Interviewer: The target is subunit F of the V-type ATP synthase from Actinomycetes: MSHTIAAIGEQALLDGFLLAGVSVFAGSTDEEFRHAWRALPEGTAVVVLTPAAARSLDQLLADPRSPMSVVLPS

The starting design is an 86-residue minibinder: MSEKERKARKLERAYEQFAEGVEEVLRKIRENIEELEELIESGELSEEEARRARKWIEKYAELGRIAYALREKARKKYEEELEELR

Predicted structure:
């Protein structure tokens, strides 16, 4: 369970997760966020998303087989 | 403000962002457990469906413990890094 929680979004908004040792997949464009989603480790149970990442991934988040996702407040 | 104060405020904001994220994770876990418990108590599930729902509750409870432990670990690391700024 070494990758139970992962985070995707802009680096500046995820510094706290990096400090805590969470796997952070930083990006700034839709394509970078989608790439990060595809790179999520096997066994990821929760994905924490910045608002921009959540907007870019909206169709992927609708898949019922996706891990649980949580959008950070703005 | 001084450089030390600027770094300390960035560190505090980073921890606050993380803590808010963990609180949202824990809240969603609690909601999912409550919904499953409510469904089980409704009597609408078959025996097998109820068994699967209880397994999901166990999984969510484990996720909650992991999230809580991660928050405590981060608090310790935040405190250690803040101490190094002094």
């Amino acid at each position: 369970m070494s990758h139970t929680i992962a985070a995707i979004g802009e680096q500046a908004l995820l510094d706290g997760f990096l400090l805590a040792g969470v796997s952070v997949f930083a990006g700034s464009t839709d394509e970078e966020f989608r790439h990060a989603w595809r790179a999520l480790p096997e066994g990821t149970a929760v994905v924490v998303l910045t608002p921009a990442a959540a907007r870019s991934l909206d169709q992927l988040l609708a898949d019922p087989r996706s891990p649980m996702s949580v959008v950070l407040p703005s | 403000m001084s450089e030390k104060e600027r770094k300390a405020r960035k560190l505090e904001r980073a921890y606050e962002q993380f803590a808010e994220g963990v609180e949202e994770v824990l809240r969603k876990i609690r909601e999912n457990i409550e919904e499953l418990e409510e469904l089980i108590e409704s009597g609408e599930l078959s025996e097998e469906e109820a068994r699967r729902a209880r397994k999901w509750i166990e999984k969510y409870a484990e996720l909650g413990r992991i999230a809580y432990a991660l928050r405590e670990k981060a608090r310790k690391k935040y405190e250690e890094e803040l101490e190094e700024l002094r």

Where do they meet?

Designer: Two binder helices lie across a mostly nonpolar surface, including the target's helical residues G16, F17, L19 and A20 and its strand residues V46, M68 and V70. All structures and outcomes here are computed, not measured.

Interviewer: What happens with the first candidate, E62F and A67Y in the binder's second helix?

Designer: It is predicted to bind far more weakly than the start. E62 has no lasting target contact, and A67 just grazes target I5. Tyrosine may be too bulky there, but the candidate cannot be placed reliably, so that is a guess.

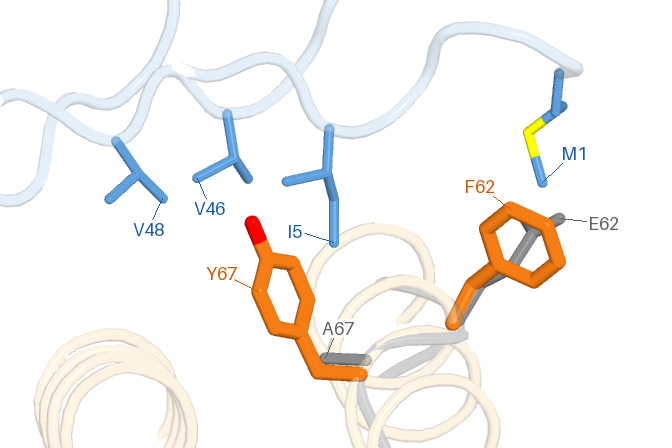
A67Y and E62F overlaid on the earlier pose, with old side chains gray, new ones orange, and target M1, I5, V46 and V48 blue. Each close-up shows one of several predicted models, with close polar atoms joined by dashes; only those that persist from model to model count as bonds in the text.

Interviewer: And E24Y in the first helix, with L70I in the second?

Designer: The modelled interface deteriorates. Originally E24 rests on target V70, and L70 on target A20 and V22. Reshaping both may disturb that fit, though no dependable pose emerges to show how.

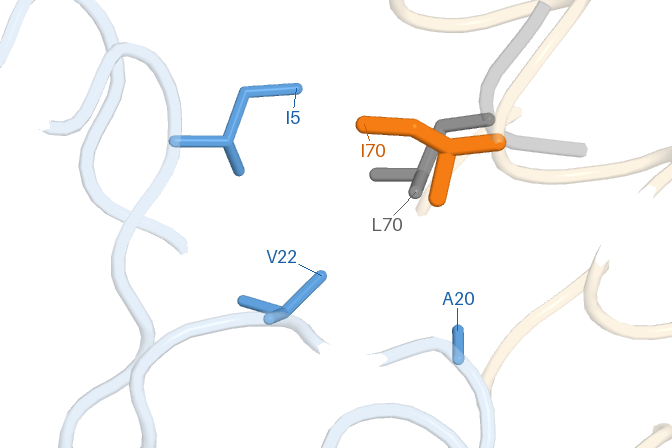
L70I beside target I5, A20 and V22.

Interviewer: What about K77R, in the second helix?

Designer: Predicted binding is essentially unchanged. Both long, positive side chains lie against target L19 and seem interchangeable, so lysine stays.

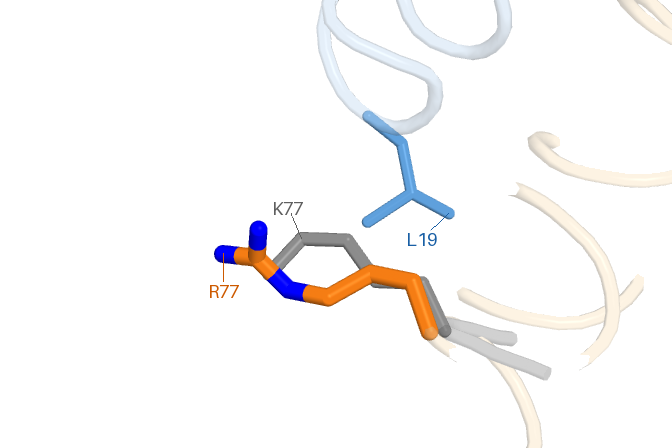
K77R beside target L19.

Interviewer: How do L11G and E24D fare in the first helix?

Designer: They are predicted to destabilize the complex greatly, leaving its arrangement uncertain. Beforehand, L11 brushes target L19 and E24 meets target V70. Glycine could loosen the helix and aspartate has less reach, but their effects cannot be separated.

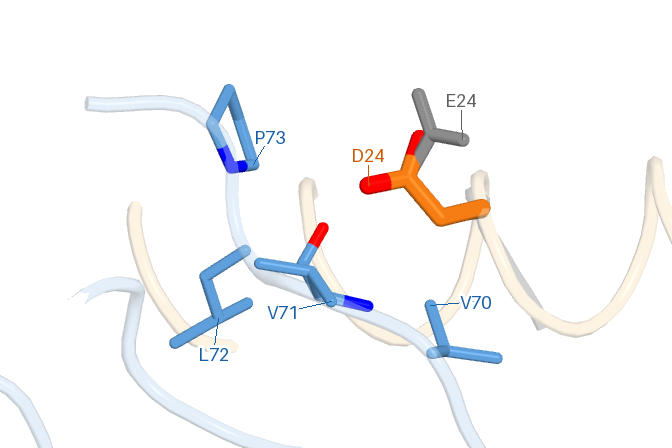
E24D overlaid on the earlier pose, with target V70, V71, L72 and P73.

Interviewer: And E24L with its neighbor V25I?

Designer: This candidate is expected to be a much stronger binder. L24 keeps target V70 and adds L72, while I25 extends valine's contacts with target V46 and V70 to I5 and V48. Both plausibly cover this hydrophobic patch more fully. Binder Q17 and K77 also gain hydrogen bonds to the target backbone, at G16 and L19 respectively. This becomes the best design so far.

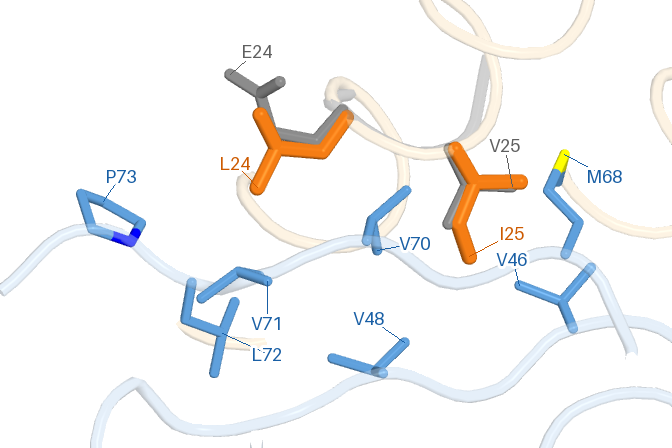
E24L and V25I among target V46, V48, V70 and L72.

Interviewer: What does L63Y, in the second helix, do on that background?

Designer: The modelled interface improves, and Y63 is carried forward. Leucine and tyrosine both sit against target A45 and V46, so the contacts don't explain the gain. Perhaps the broad ring covers them better.

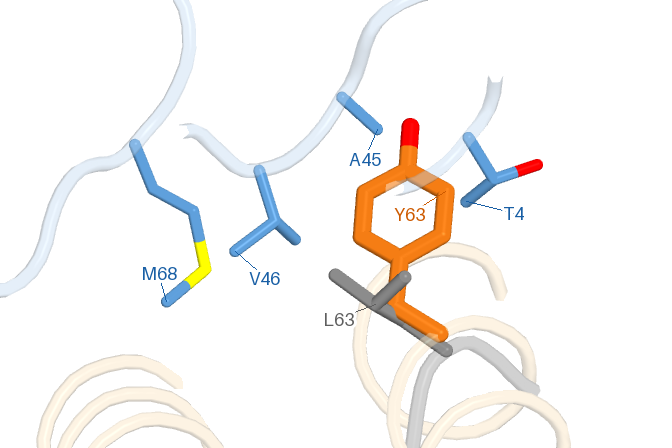
L63Y with target T4, A45, V46 and M68.

Interviewer: What about Q17W and I29W, in the first helix?

Designer: Binding is predicted to be much weaker, and no reliable pose is found. In the best design so far, Q17 hydrogen-bonds to the backbone of target L13, D15 and G16, and I29 leans on target M68. Tryptophan cannot reproduce glutamine's bonding pattern, and either ring might crowd the interface.

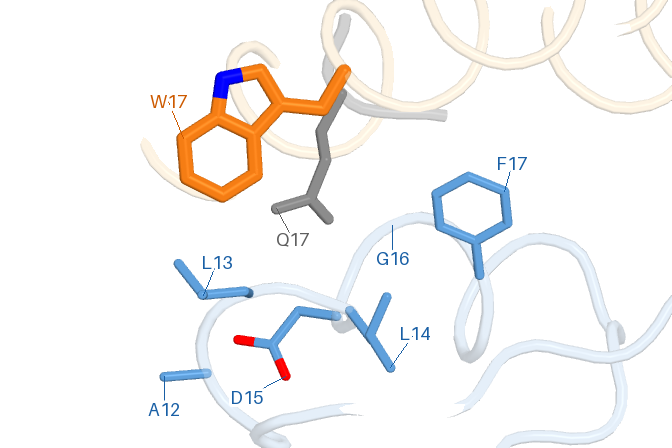
Q17W overlaid on the earlier pose, with target A12 through F17.

Interviewer: And I25V with Y63L, restoring two starting residues?

Designer: The modelled interface deteriorates sharply. V25 loses target I5 and V48, L63 keeps target A45 and V46, and binder Q17 loses its bonds to target D15 and G16. Since position 63 alone makes a more moderate difference, isoleucine's extra carbon probably matters too.

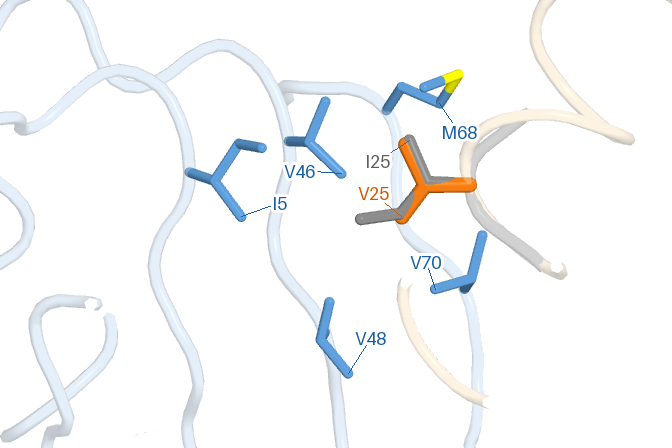
I25V among target I5, V46, V48, M68 and V70.

Interviewer: What does K28A do in the first helix?

Designer: It is predicted to destabilize the complex severely. Lysine spans target M68 and V70, whereas alanine reaches only M68. Lysine's long hydrocarbon stem may be serving as nonpolar packing surface.

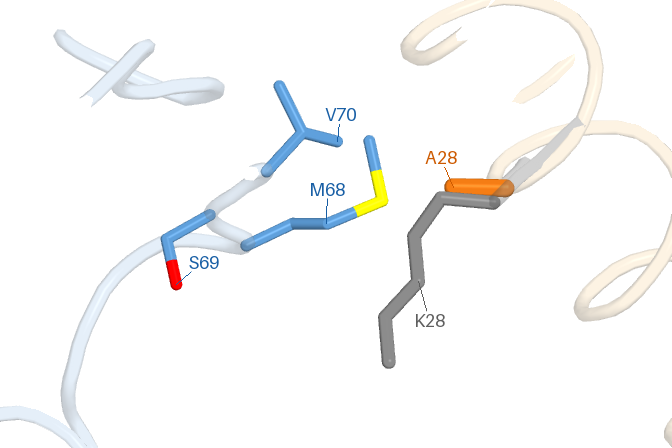
K28A beside target M68, S69 and V70.

Interviewer: And A14E with N32M, on the same helix?

Designer: A far weaker binder is expected. A14 only skims target D15, G16 and L19, while glutamate presses on D15 and G16, bringing negative charges together. Methionine loses N32's faint contact with target M68. Repulsion is plausible, but neither substitution is isolated.

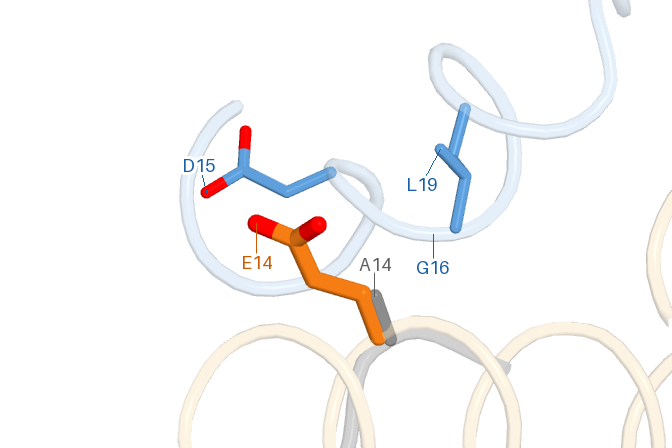
A14E with target D15, G16 and L19.

Interviewer: How about Y60F, in the second helix?

Designer: It is predicted to bind more weakly. Both rings rest on target M68, so the hydroxyl appears useful for a reason the contacts don't reveal.

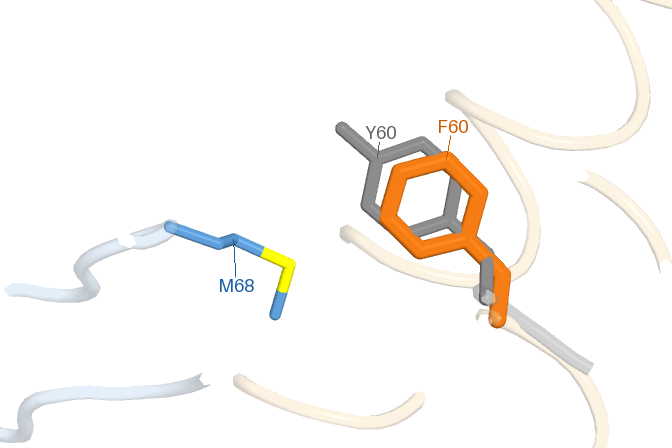
Y60F beside target M68.

Interviewer: What follows from L24S?

Designer: The modelled interface deteriorates. Leucine covers target V70 and L72, but small, polar serine only grazes V70 and P73, suggesting lost hydrophobic packing. Binder Q17's hydrogen bonds to the target backbone also disappear.

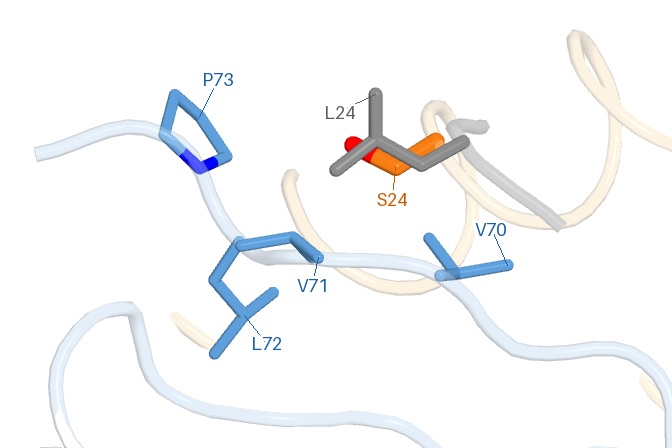
L24S beside target V70 through P73.

Interviewer: And L24G?

Designer: That candidate is predicted to bind far more weakly than the best design so far. Of leucine's contacts, only a trace with target V70 remains, and binder Q17's bonds vanish again. Glycine probably adds helix flexibility to the packing loss.

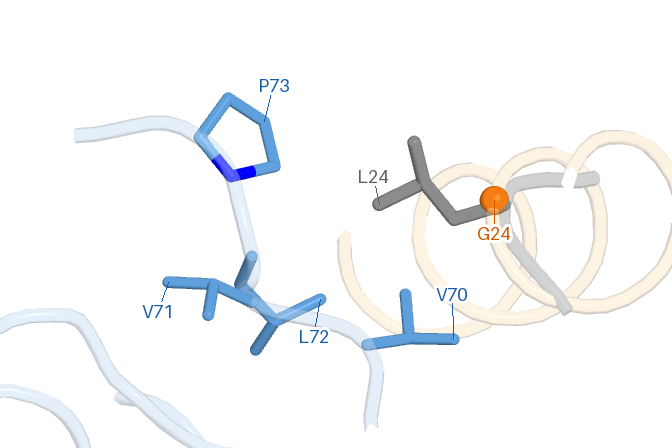
L24G beside target V70 through P73.

Interviewer: What about N32L alone?

Designer: It is predicted to destabilize the complex greatly. Either residue scarcely reaches target M68, so local contacts offer no explanation. Elsewhere, binder K28 gains a hydrogen bond to the backbone of target S69 while binder Q17 loses those to target D15 and G16, perhaps reflecting a shifted helix.

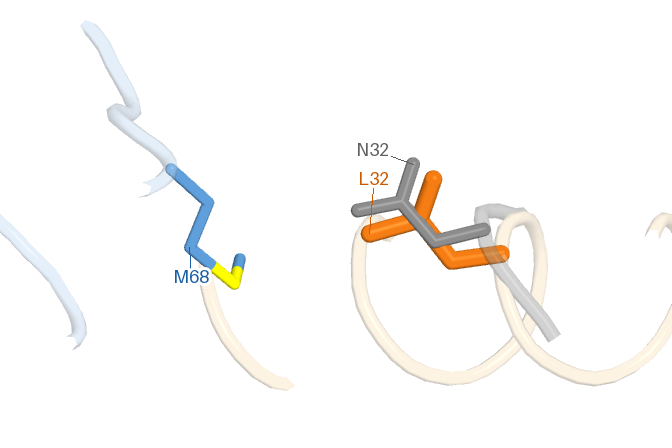
N32L near target M68.

Interviewer: How does K28N fare?

Designer: It is expected to be a much weaker binder, although asparagine retains lysine's contacts with target M68 and V70. Taken with alanine, this suggests that touching them is insufficient, and that lysine's length, charge or both matter.

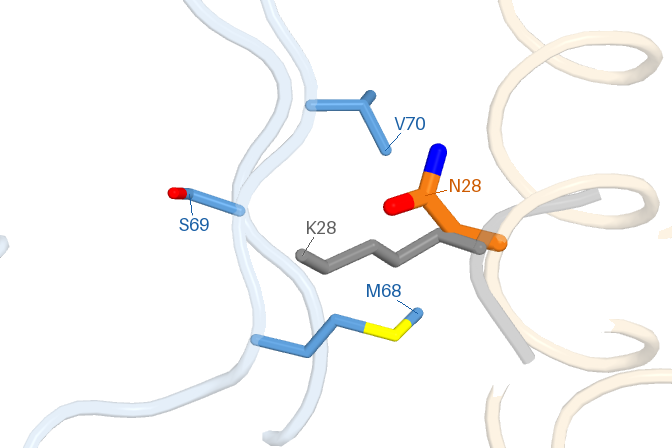
K28N beside target M68, S69 and V70.

Interviewer: And A14V with N32S?

Designer: The modelled interface deteriorates badly. Valine bears on target D15 more than alanine does, and serine, like asparagine, hardly meets target M68. Binder I25 loses target I5, and binder Q17 its bonds to target D15 and G16. Branched valine may fit the helix poorly, but either substitution could be responsible.

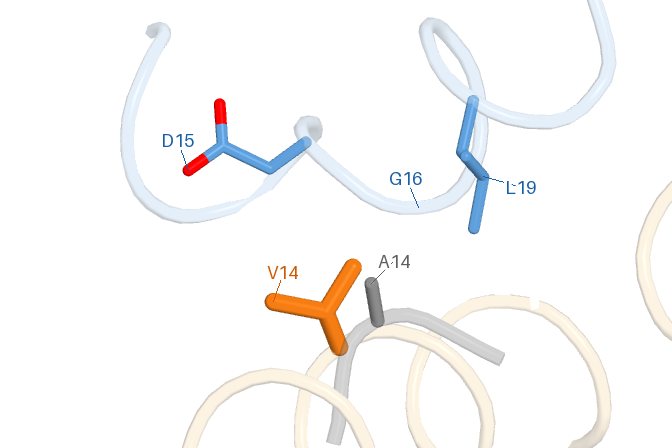
A14V with target D15, G16 and L19.

Interviewer: What about I66E and A74G, in the second helix?

Designer: Together they are predicted to stabilize the complex greatly, and both are kept. E66 retains isoleucine's contact with target T4 and adds a hydrogen bond to target S2, a sensible match for that polar spot. G74 largely gives up alanine's contact with target A20, possibly letting the helix settle differently. Binder A14, L70 and E81 gain packing against target D15, I5 and L19 respectively, although binder Q17's hydrogen bonds are lost. Neither substitution can be credited alone.

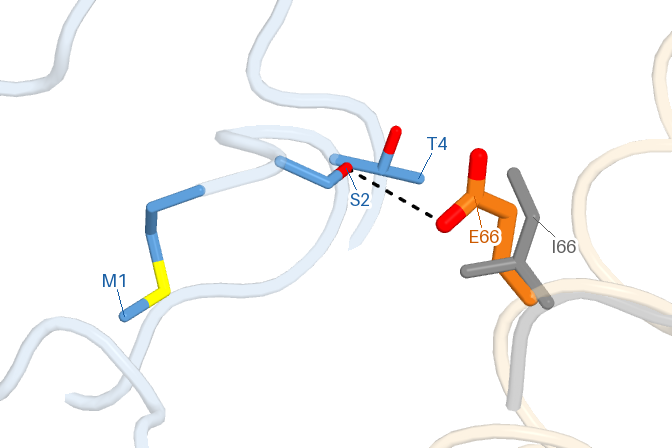
I66E with target M1, S2 and T4.

Interviewer: And Q17I with E20I, in the first helix?

Designer: Predicted binding stays about level, so neither is kept. Q17 now only brushes the target, whereas I17 sits against target L13 and L72. Position 20 meets target P73 either way. Added nonpolar surface here seems to bring no net benefit.

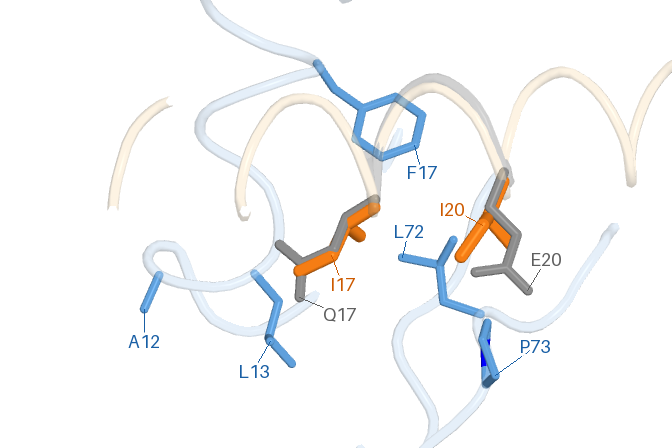
Q17I and E20I with target A12, L13, F17, L72 and P73.

Interviewer: Which design is best overall?

Designer: The one carrying E24L, V25I, L63Y, I66E and A74G, which has a confidently modelled interface and is predicted to bind far more tightly than the start: MSEKERKARKLERAYEQFAEGVELILRKIRENIEELEELIESGELSEEEARRARKWIEKYAEYGREAYALREKGRKKYEEELEELR

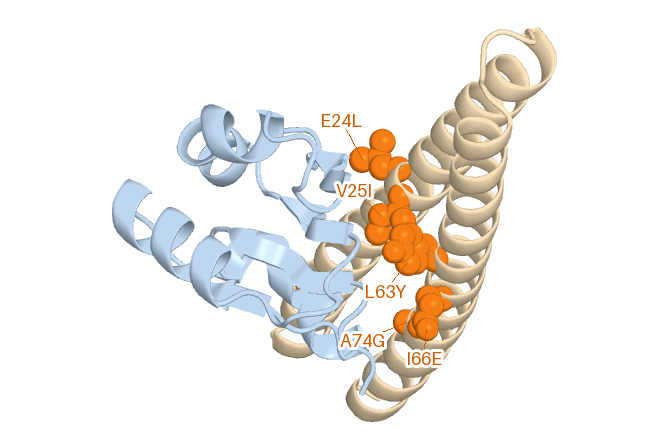
The final complex, with the target pale blue, the binder pale orange, and side chains that differ from the start as orange spheres.

Interviewer: So what does this target want from a binder?

Designer: The predictions favor hydrophobic coverage of the target's strands, with binder L24 and I25 over target V46, V48 and V70, and a long lysine at 28 across target M68 and V70. On the second helix they favor tyrosines at 60 and 63, and a glutamate at 66 bonding to target S2, paired with glycine at 74. Binder F18, never varied, covers target G16, F17 and A20, and either lysine or arginine at 77 suits target L19.

They disfavor shrinking binder 24 or 28, or replacing N32. With less certainty, because those substitutions come in pairs, they also disfavor large aromatics at 17, 29 or 67, and an acidic or branched residue at 14, beside target D15.